# Shaping a minibinder for a bacterial JAB domain

This binder covers a patch of mixed character on a bacterial JAB domain-containing protein: the edge of a strand, a helix bearing aromatic side chains, and the loops nearby. The 69-residue minibinder meets that surface mainly with its first strand, its first helix and a stretch near its C-terminus. All structures and binding changes here are computed by a model, not measured.

Target sequence: MEAAVQPDPVLNIPPQLWRELLDELHRRTGERHESGAFLLGRSDQHGRHAEKIVYYDDLDPAAYRTGVVIMHAHSFGPLWEICRGSGLSVVADIHVHPKRAFQSLADRNNPMIATAGHLALIVPWFARPPVEVKELGFFEYRGRHRWQNLGGPGIERFLRIGNAEVLS

Starting binder: AIIIKNEKDFFDLSEFLAMQALGISNPDDLKVISVKGNTMTFIAKDPKSGKKKKYKATLEDNDFTVKEL

Each round makes one mutation in the parent sequence, meaning the best binder so far, and is judged against it.

## 1. D to E at position 63

The binder's D63, in its fifth strand, hydrogen-bonds to target Y141 and the backbone of R144, and rests against G143 and R144. The glutamate variant looks like a worse binder than the parent sequence in the prediction. The model cannot place it reliably. Since the charge is unchanged, the extra length probably spoils the hydrogen-bond geometry.

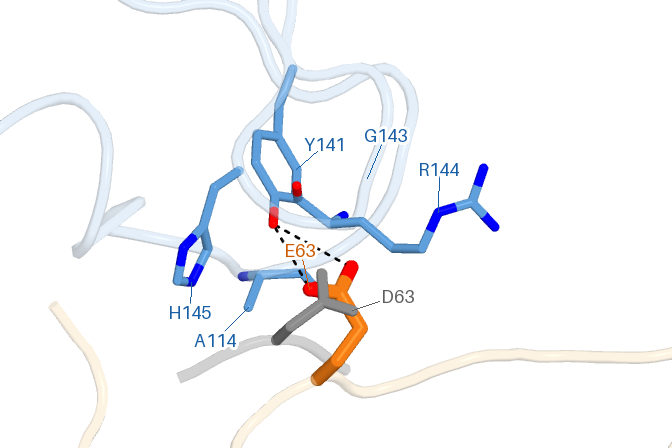
D to E at position 63, with the old side chain gray, the new one orange, and target residues including Y141 and R144 blue. Here and below, any dashes link polar atoms that lie close in one sampled model; the text follows the consensus of the predictions, so the two can differ.

## 2. A to W at position 1

The binder's A1 pairs its backbone with target V69 and M71 and touches N110. If you put tryptophan here, predicted binding stays about where it was. The pairing survives, while the residue now leans on target I70 instead of N110, apparently an even trade. Alanine stays.

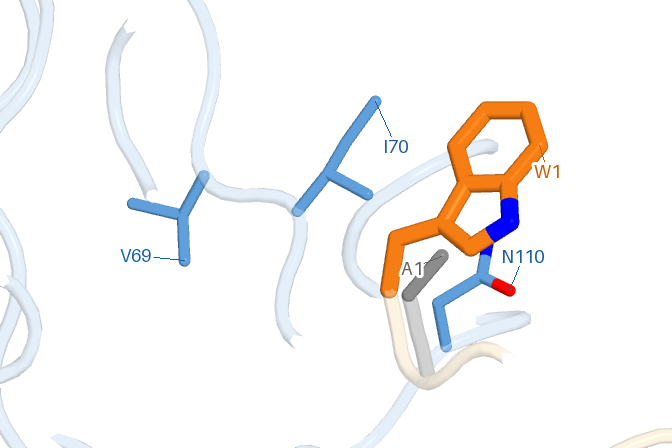
A to W at position 1, beside target V69, I70 and N110.

## 3. D to L at position 63

This mutation replaces the aspartate that bonds to target Y141 and R144 with a nonpolar side chain of similar shape. Leucine weakens predicted binding. No dependable bound arrangement emerges, plausibly because leucine's side chain cannot make either hydrogen bond.

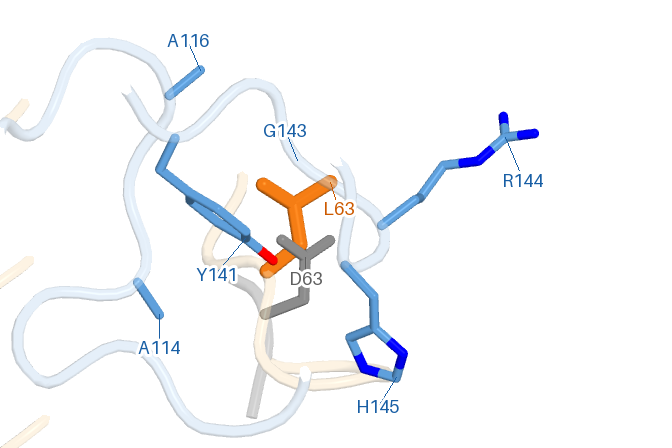
D to L at position 63, near target Y141, G143, R144 and H145.

## 4. F to Y at position 16

From the binder's first helix, F16 reaches into a hydrophobic cluster formed by target F76, L79, W80 and I113. The tyrosine variant is modelled as a worse binder than the parent sequence. Its placement is uncertain, but a likely problem is the added hydroxyl, which is costly to bury without a hydrogen-bond partner.

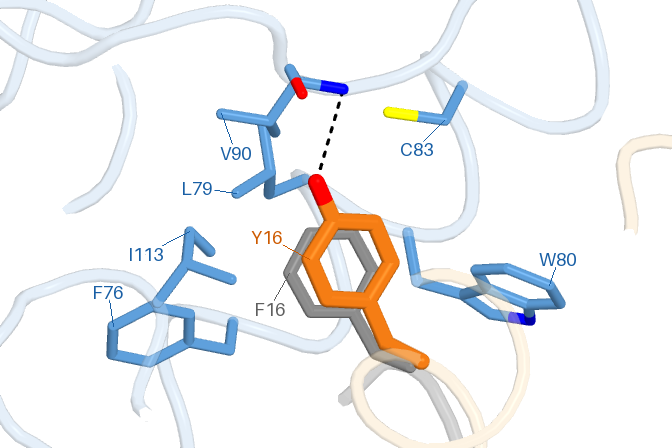
F to Y at position 16, among target F76, L79, W80 and I113.

## 5. L to S at position 17

Next along the binder's helix, L17 lies against target loop residues I113 and T115. With serine in its place, predicted binding goes down.

Serine only grazes T115, and the binder shifts. Its A1 loses the backbone pairing with target M71 and picks up E34 and V68, while its I2 leaves target A73 and F76 for V69. Leucine's nonpolar bulk seems to help hold the whole binder in register.

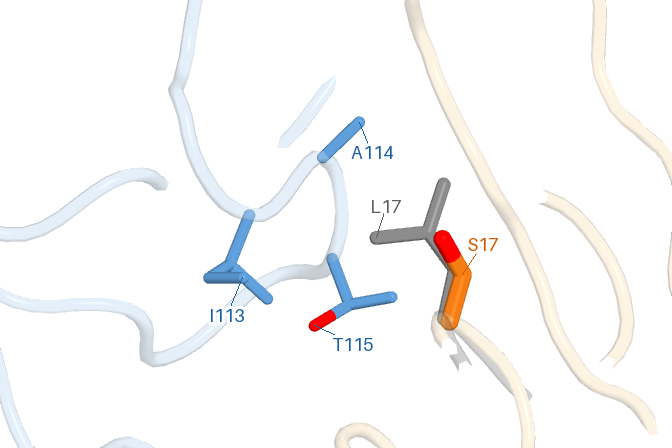
L to S at position 17, facing target I113, A114 and T115.

## 6. F to M at position 16

Here a flexible, nonpolar chain replaces the binder's ring among target F76, L79, W80 and I113. The mutation weakens computed binding. The model settles on no trustworthy complex, which suggests that being hydrophobic is not enough at this site.

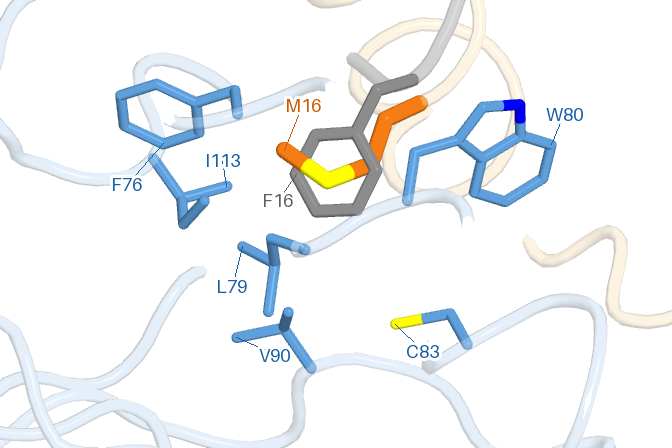
F to M at position 16, with target F76, L79, W80 and I113.

## 7. D to V at position 9

The binder's D9, early in its first helix, touches target A73. The valine variant looks neither better nor worse than the parent sequence in the model. Valine just brushes target H74. Binder E15 and F16 gain contacts with target W80 and C83 respectively, but binder I2 loses target A73, and binder I3 loses its packing against target I70 and H72. These changes may cancel, and aspartate is kept.

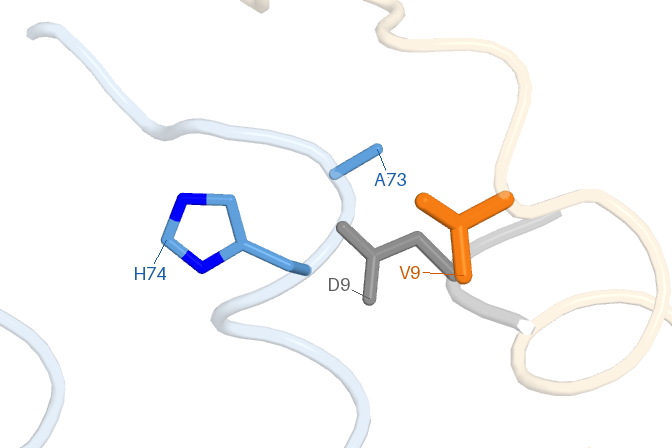
D to V at position 9, next to target A73 and H74.

## 8. A to M at position 1

The binder's first residue is still alanine, paired with target V69 and M71 and touching N110. If you make it methionine, predicted binding goes up, and M1 joins the parent sequence. Its partners are unchanged, so the contacts alone do not explain the gain. A flexible chain may fit against N110 more fully than either small alanine or rigid tryptophan.

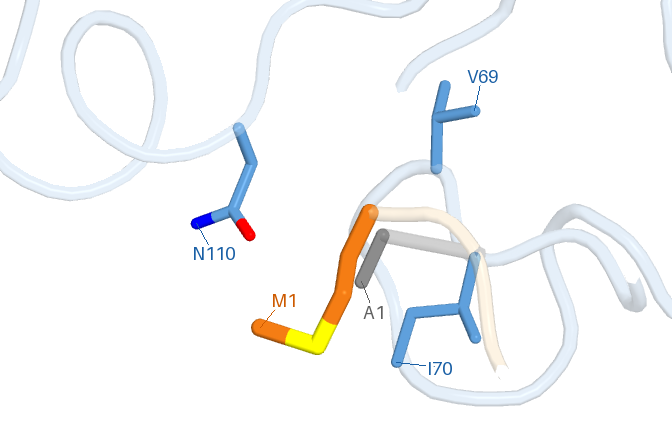
A to M at position 1, beside target V69, I70 and N110.

## 9. N to D at position 62

The binder's loop residue N62 sits against target N110 and hydrogen-bonds to it. Changing it to aspartate weakens predicted binding. The new residue makes only glancing contact with target N109, N110, P111, A114, Y141 and H145, and binder D61 stops resting on H145. Aspartate lacks the amide's hydrogen-bond donor and adds a negative charge between binder D61 and D63, either of which could account for the loss.

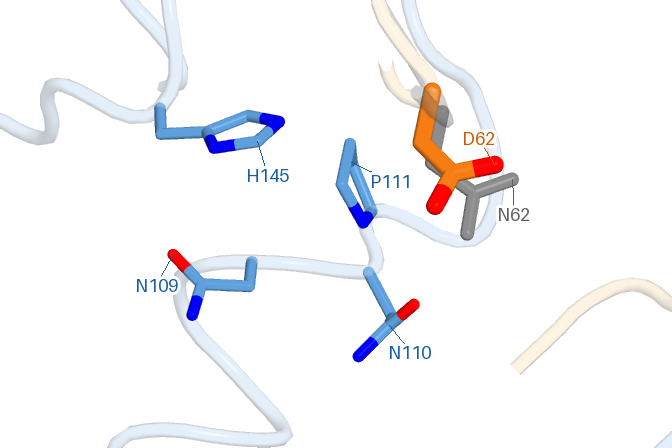
N to D at position 62, near target N109, N110, P111 and H145.

## 10. F to L at position 64

In the binder's fifth strand, F64 forms a backbone hydrogen bond with target A114 and covers A114 and T115. The leucine variant is predicted to bind less well than the parent sequence. The backbone bond remains but the packing disappears, so the broad ring is probably needed to reach this loop.

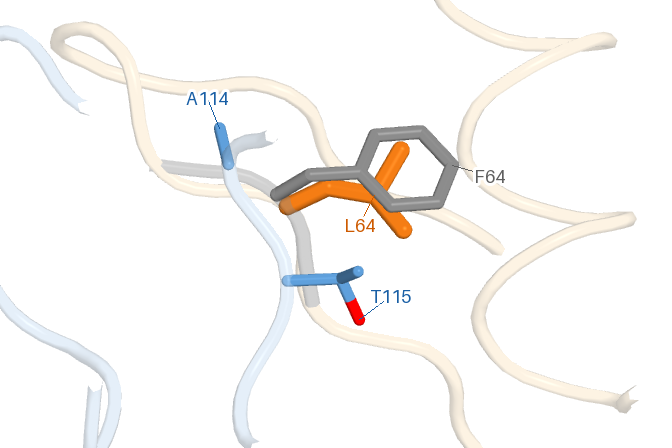
F to L at position 64, opposite target A114 and T115.

## 11. Q to M at position 20

The binder's helical Q20 touches target V90 and hydrogen-bonds to its backbone. Swap in methionine and modelled binding stays roughly level. The contact with V90 persists without the hydrogen bond, so nonpolar packing may make up for it. Glutamine remains in the parent sequence.

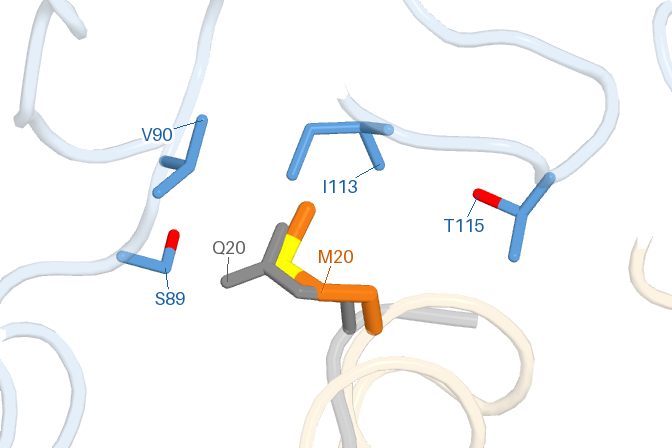
Q to M at position 20, with target S89, V90, I113 and T115.

## 12. M to F at position 19

On the same binder helix, M19 lies against target W80. Phenylalanine improves predicted binding and is carried forward. Its partner is still W80, and the likely advantage is that a flat, rigid ring meets tryptophan more snugly than a flexible chain does.

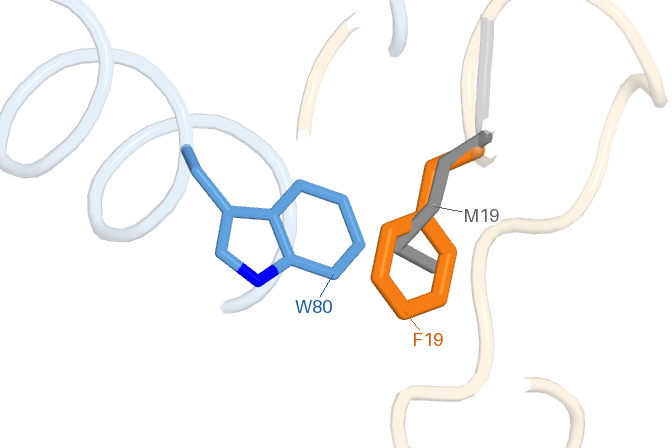
M to F at position 19, against target W80.

## 13. K to T at position 5

The binder's K5, in the loop after its first strand, touches target H72 and hydrogen-bonds to it. The threonine variant looks about as good as the parent sequence in the prediction. Threonine has no lasting contact with the target, but binder D9 now meets target H74 and bonds to its backbone, perhaps compensating. Lysine stays.

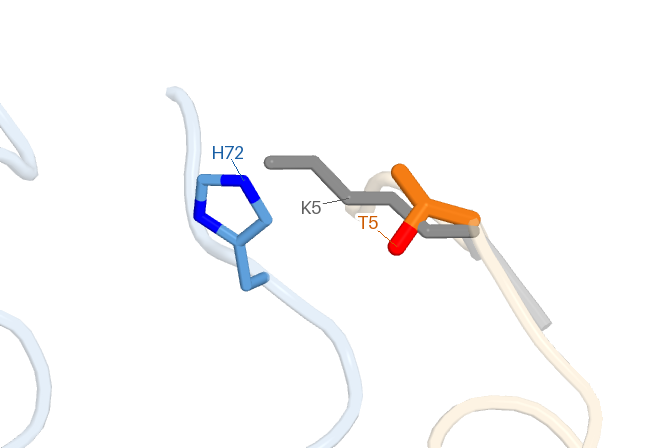
K to T at position 5, near target H72.

## 14. F to R at position 16

In the current parent sequence, F16 contacts target V90 as well as F76, L79, W80 and I113. If you replace it with arginine, predicted binding drops sharply. The model finds no convincing way to seat the variant, most likely because a charged group would have to shed its water to enter a nonpolar pocket.

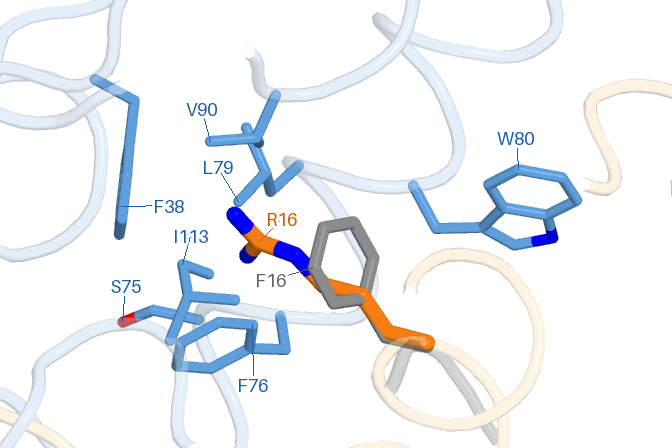
F to R at position 16, with the variant laid onto the earlier design's pose among target F76, L79, W80, V90 and I113.

## 15. F to Y at position 19

This mutation adds a hydroxyl to the binder ring that lies on target W80. It has essentially no effect on computed binding. Tyrosine keeps the W80 contact, although binder D61 loses its packing against target H145. Either ring seems to serve here, perhaps because the hydroxyl can stay in water. Phenylalanine is retained.

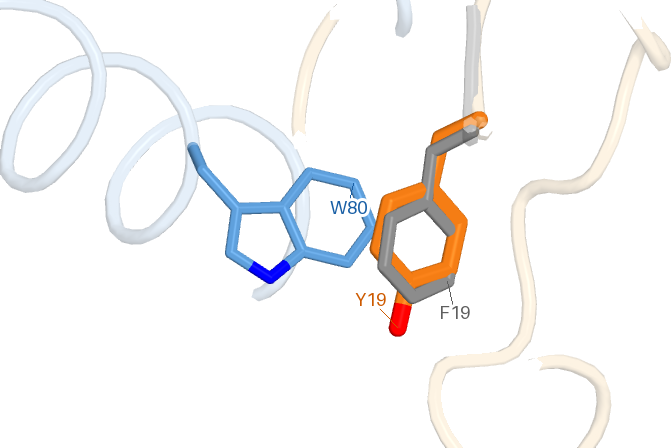
F to Y at position 19, against target W80.

## 16. E to R at position 15

The binder's E15 sits in the first helix with no consistent target contact. The arginine variant is modelled as a better binder than the parent sequence, and replaces it.

Arginine lies against target W80. Binder D12 also gains contacts with target H74, F76 and G77, while binder D61 no longer rests on target H145. A positive charge over an aromatic ring can form a cation–π interaction, which is a plausible source of the gain.

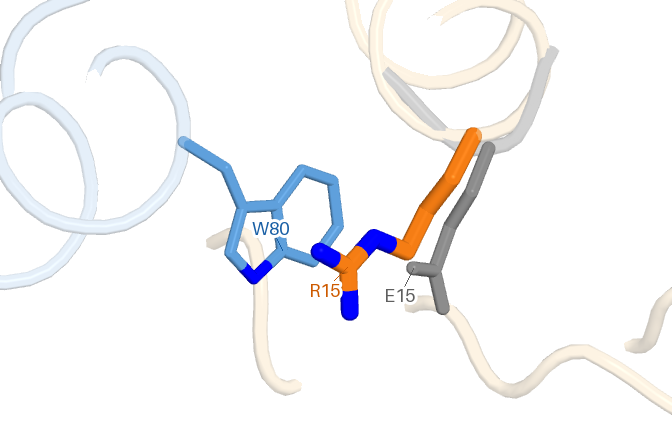
E to R at position 15, beside target W80.

## 17. I to Y at position 2

In the binder's first strand, I2 touches target A73, F76 and M112. With tyrosine there, predicted binding hardly moves. The ring contacts target F76, M112 and A114, and the residue hydrogen-bonds to the backbones of P111, M112 and A114. Losses elsewhere may offset this: binder M1 no longer pairs with target V69, and binder K5 and D12 lose their packing against target H72 and H74 respectively. Isoleucine stays.

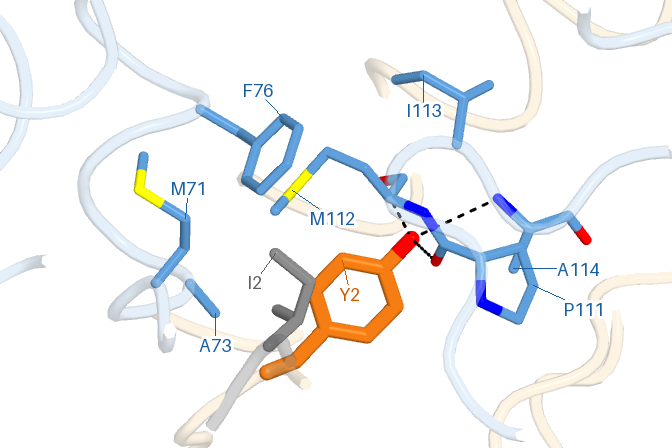
I to Y at position 2, among target A73, F76, P111, M112 and A114.

## 18. F to L at position 16

The binder's F16 is now surrounded by target F76, L79, W80, C83, V90 and I113. Leucine greatly weakens predicted binding. It still reaches F76, L79 and W80 but not the others, so it probably underfills the pocket. Binder D12 also loses target F76, binder F19 loses target C83, and the salt bridge from binder D28 to target R84 breaks.

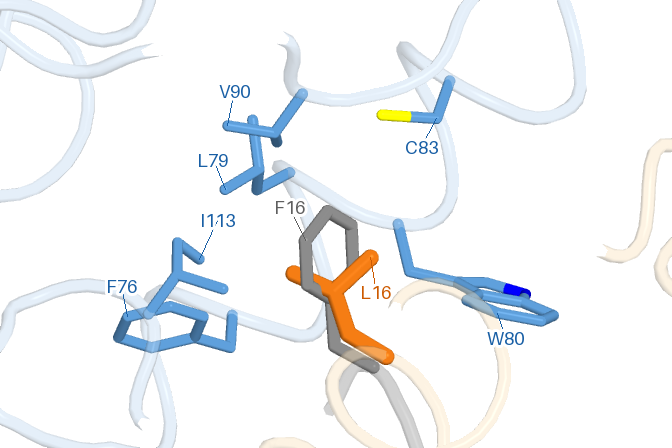
F to L at position 16, with target F76, L79, W80, C83, V90 and I113.

## What this target wants from a binder

The best design in the series carries A to M at position 1, E to R at position 15 and M to F at position 19. It is predicted to bind far better than the start, and its interface is modelled with confidence.

Final binder: MIIIKNEKDFFDLSRFLAFQALGISNPDDLKVISVKGNTMTFIAKDPKSGKKKKYKATLEDNDFTVKEL

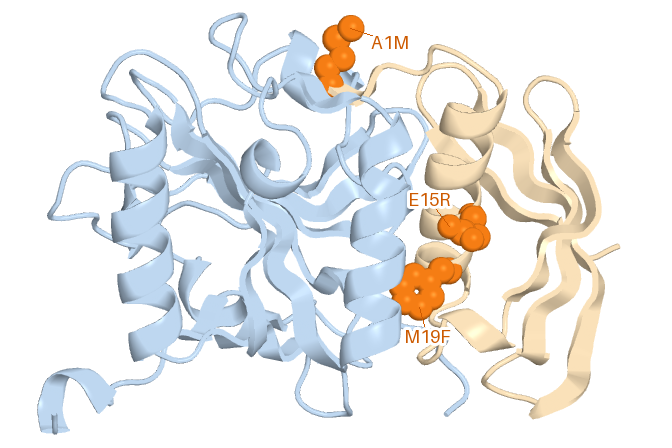
The whole final complex, with the target pale blue, the binder pale orange and the side chains that differ from the start as orange spheres.

The predictions favor a helix anchored by phenylalanine at binder position 16, filling the pocket around target F76, L79, W80 and I113. Smaller, more flexible, hydroxyl-bearing and charged replacements all fare worse. Beside that anchor, target W80 is best served by an aromatic ring at binder position 19 and arginine at 15. Position 17 favors leucine's nonpolar bulk over small, polar serine against target I113 and T115.

The target's loops appear to call for precise chemistry. The model prefers asparagine at binder position 62 for bonding to target N109 and N110, aspartate at 63 for target Y141 and R144, and phenylalanine at 64 to cover target A114 and T115. It argues against aspartate at 62, a longer or nonpolar side chain at 63, and trading the ring at 64 for leucine.

Along the target's strand edge, binder positions 1 and 3 pair through their backbones with target V69, M71 and A73, and methionine is the favored side chain at 1. Binder positions 2, 5, 9 and 20 each tolerate the one substitution tried, making them likelier places to vary the sequence while preserving predicted binding.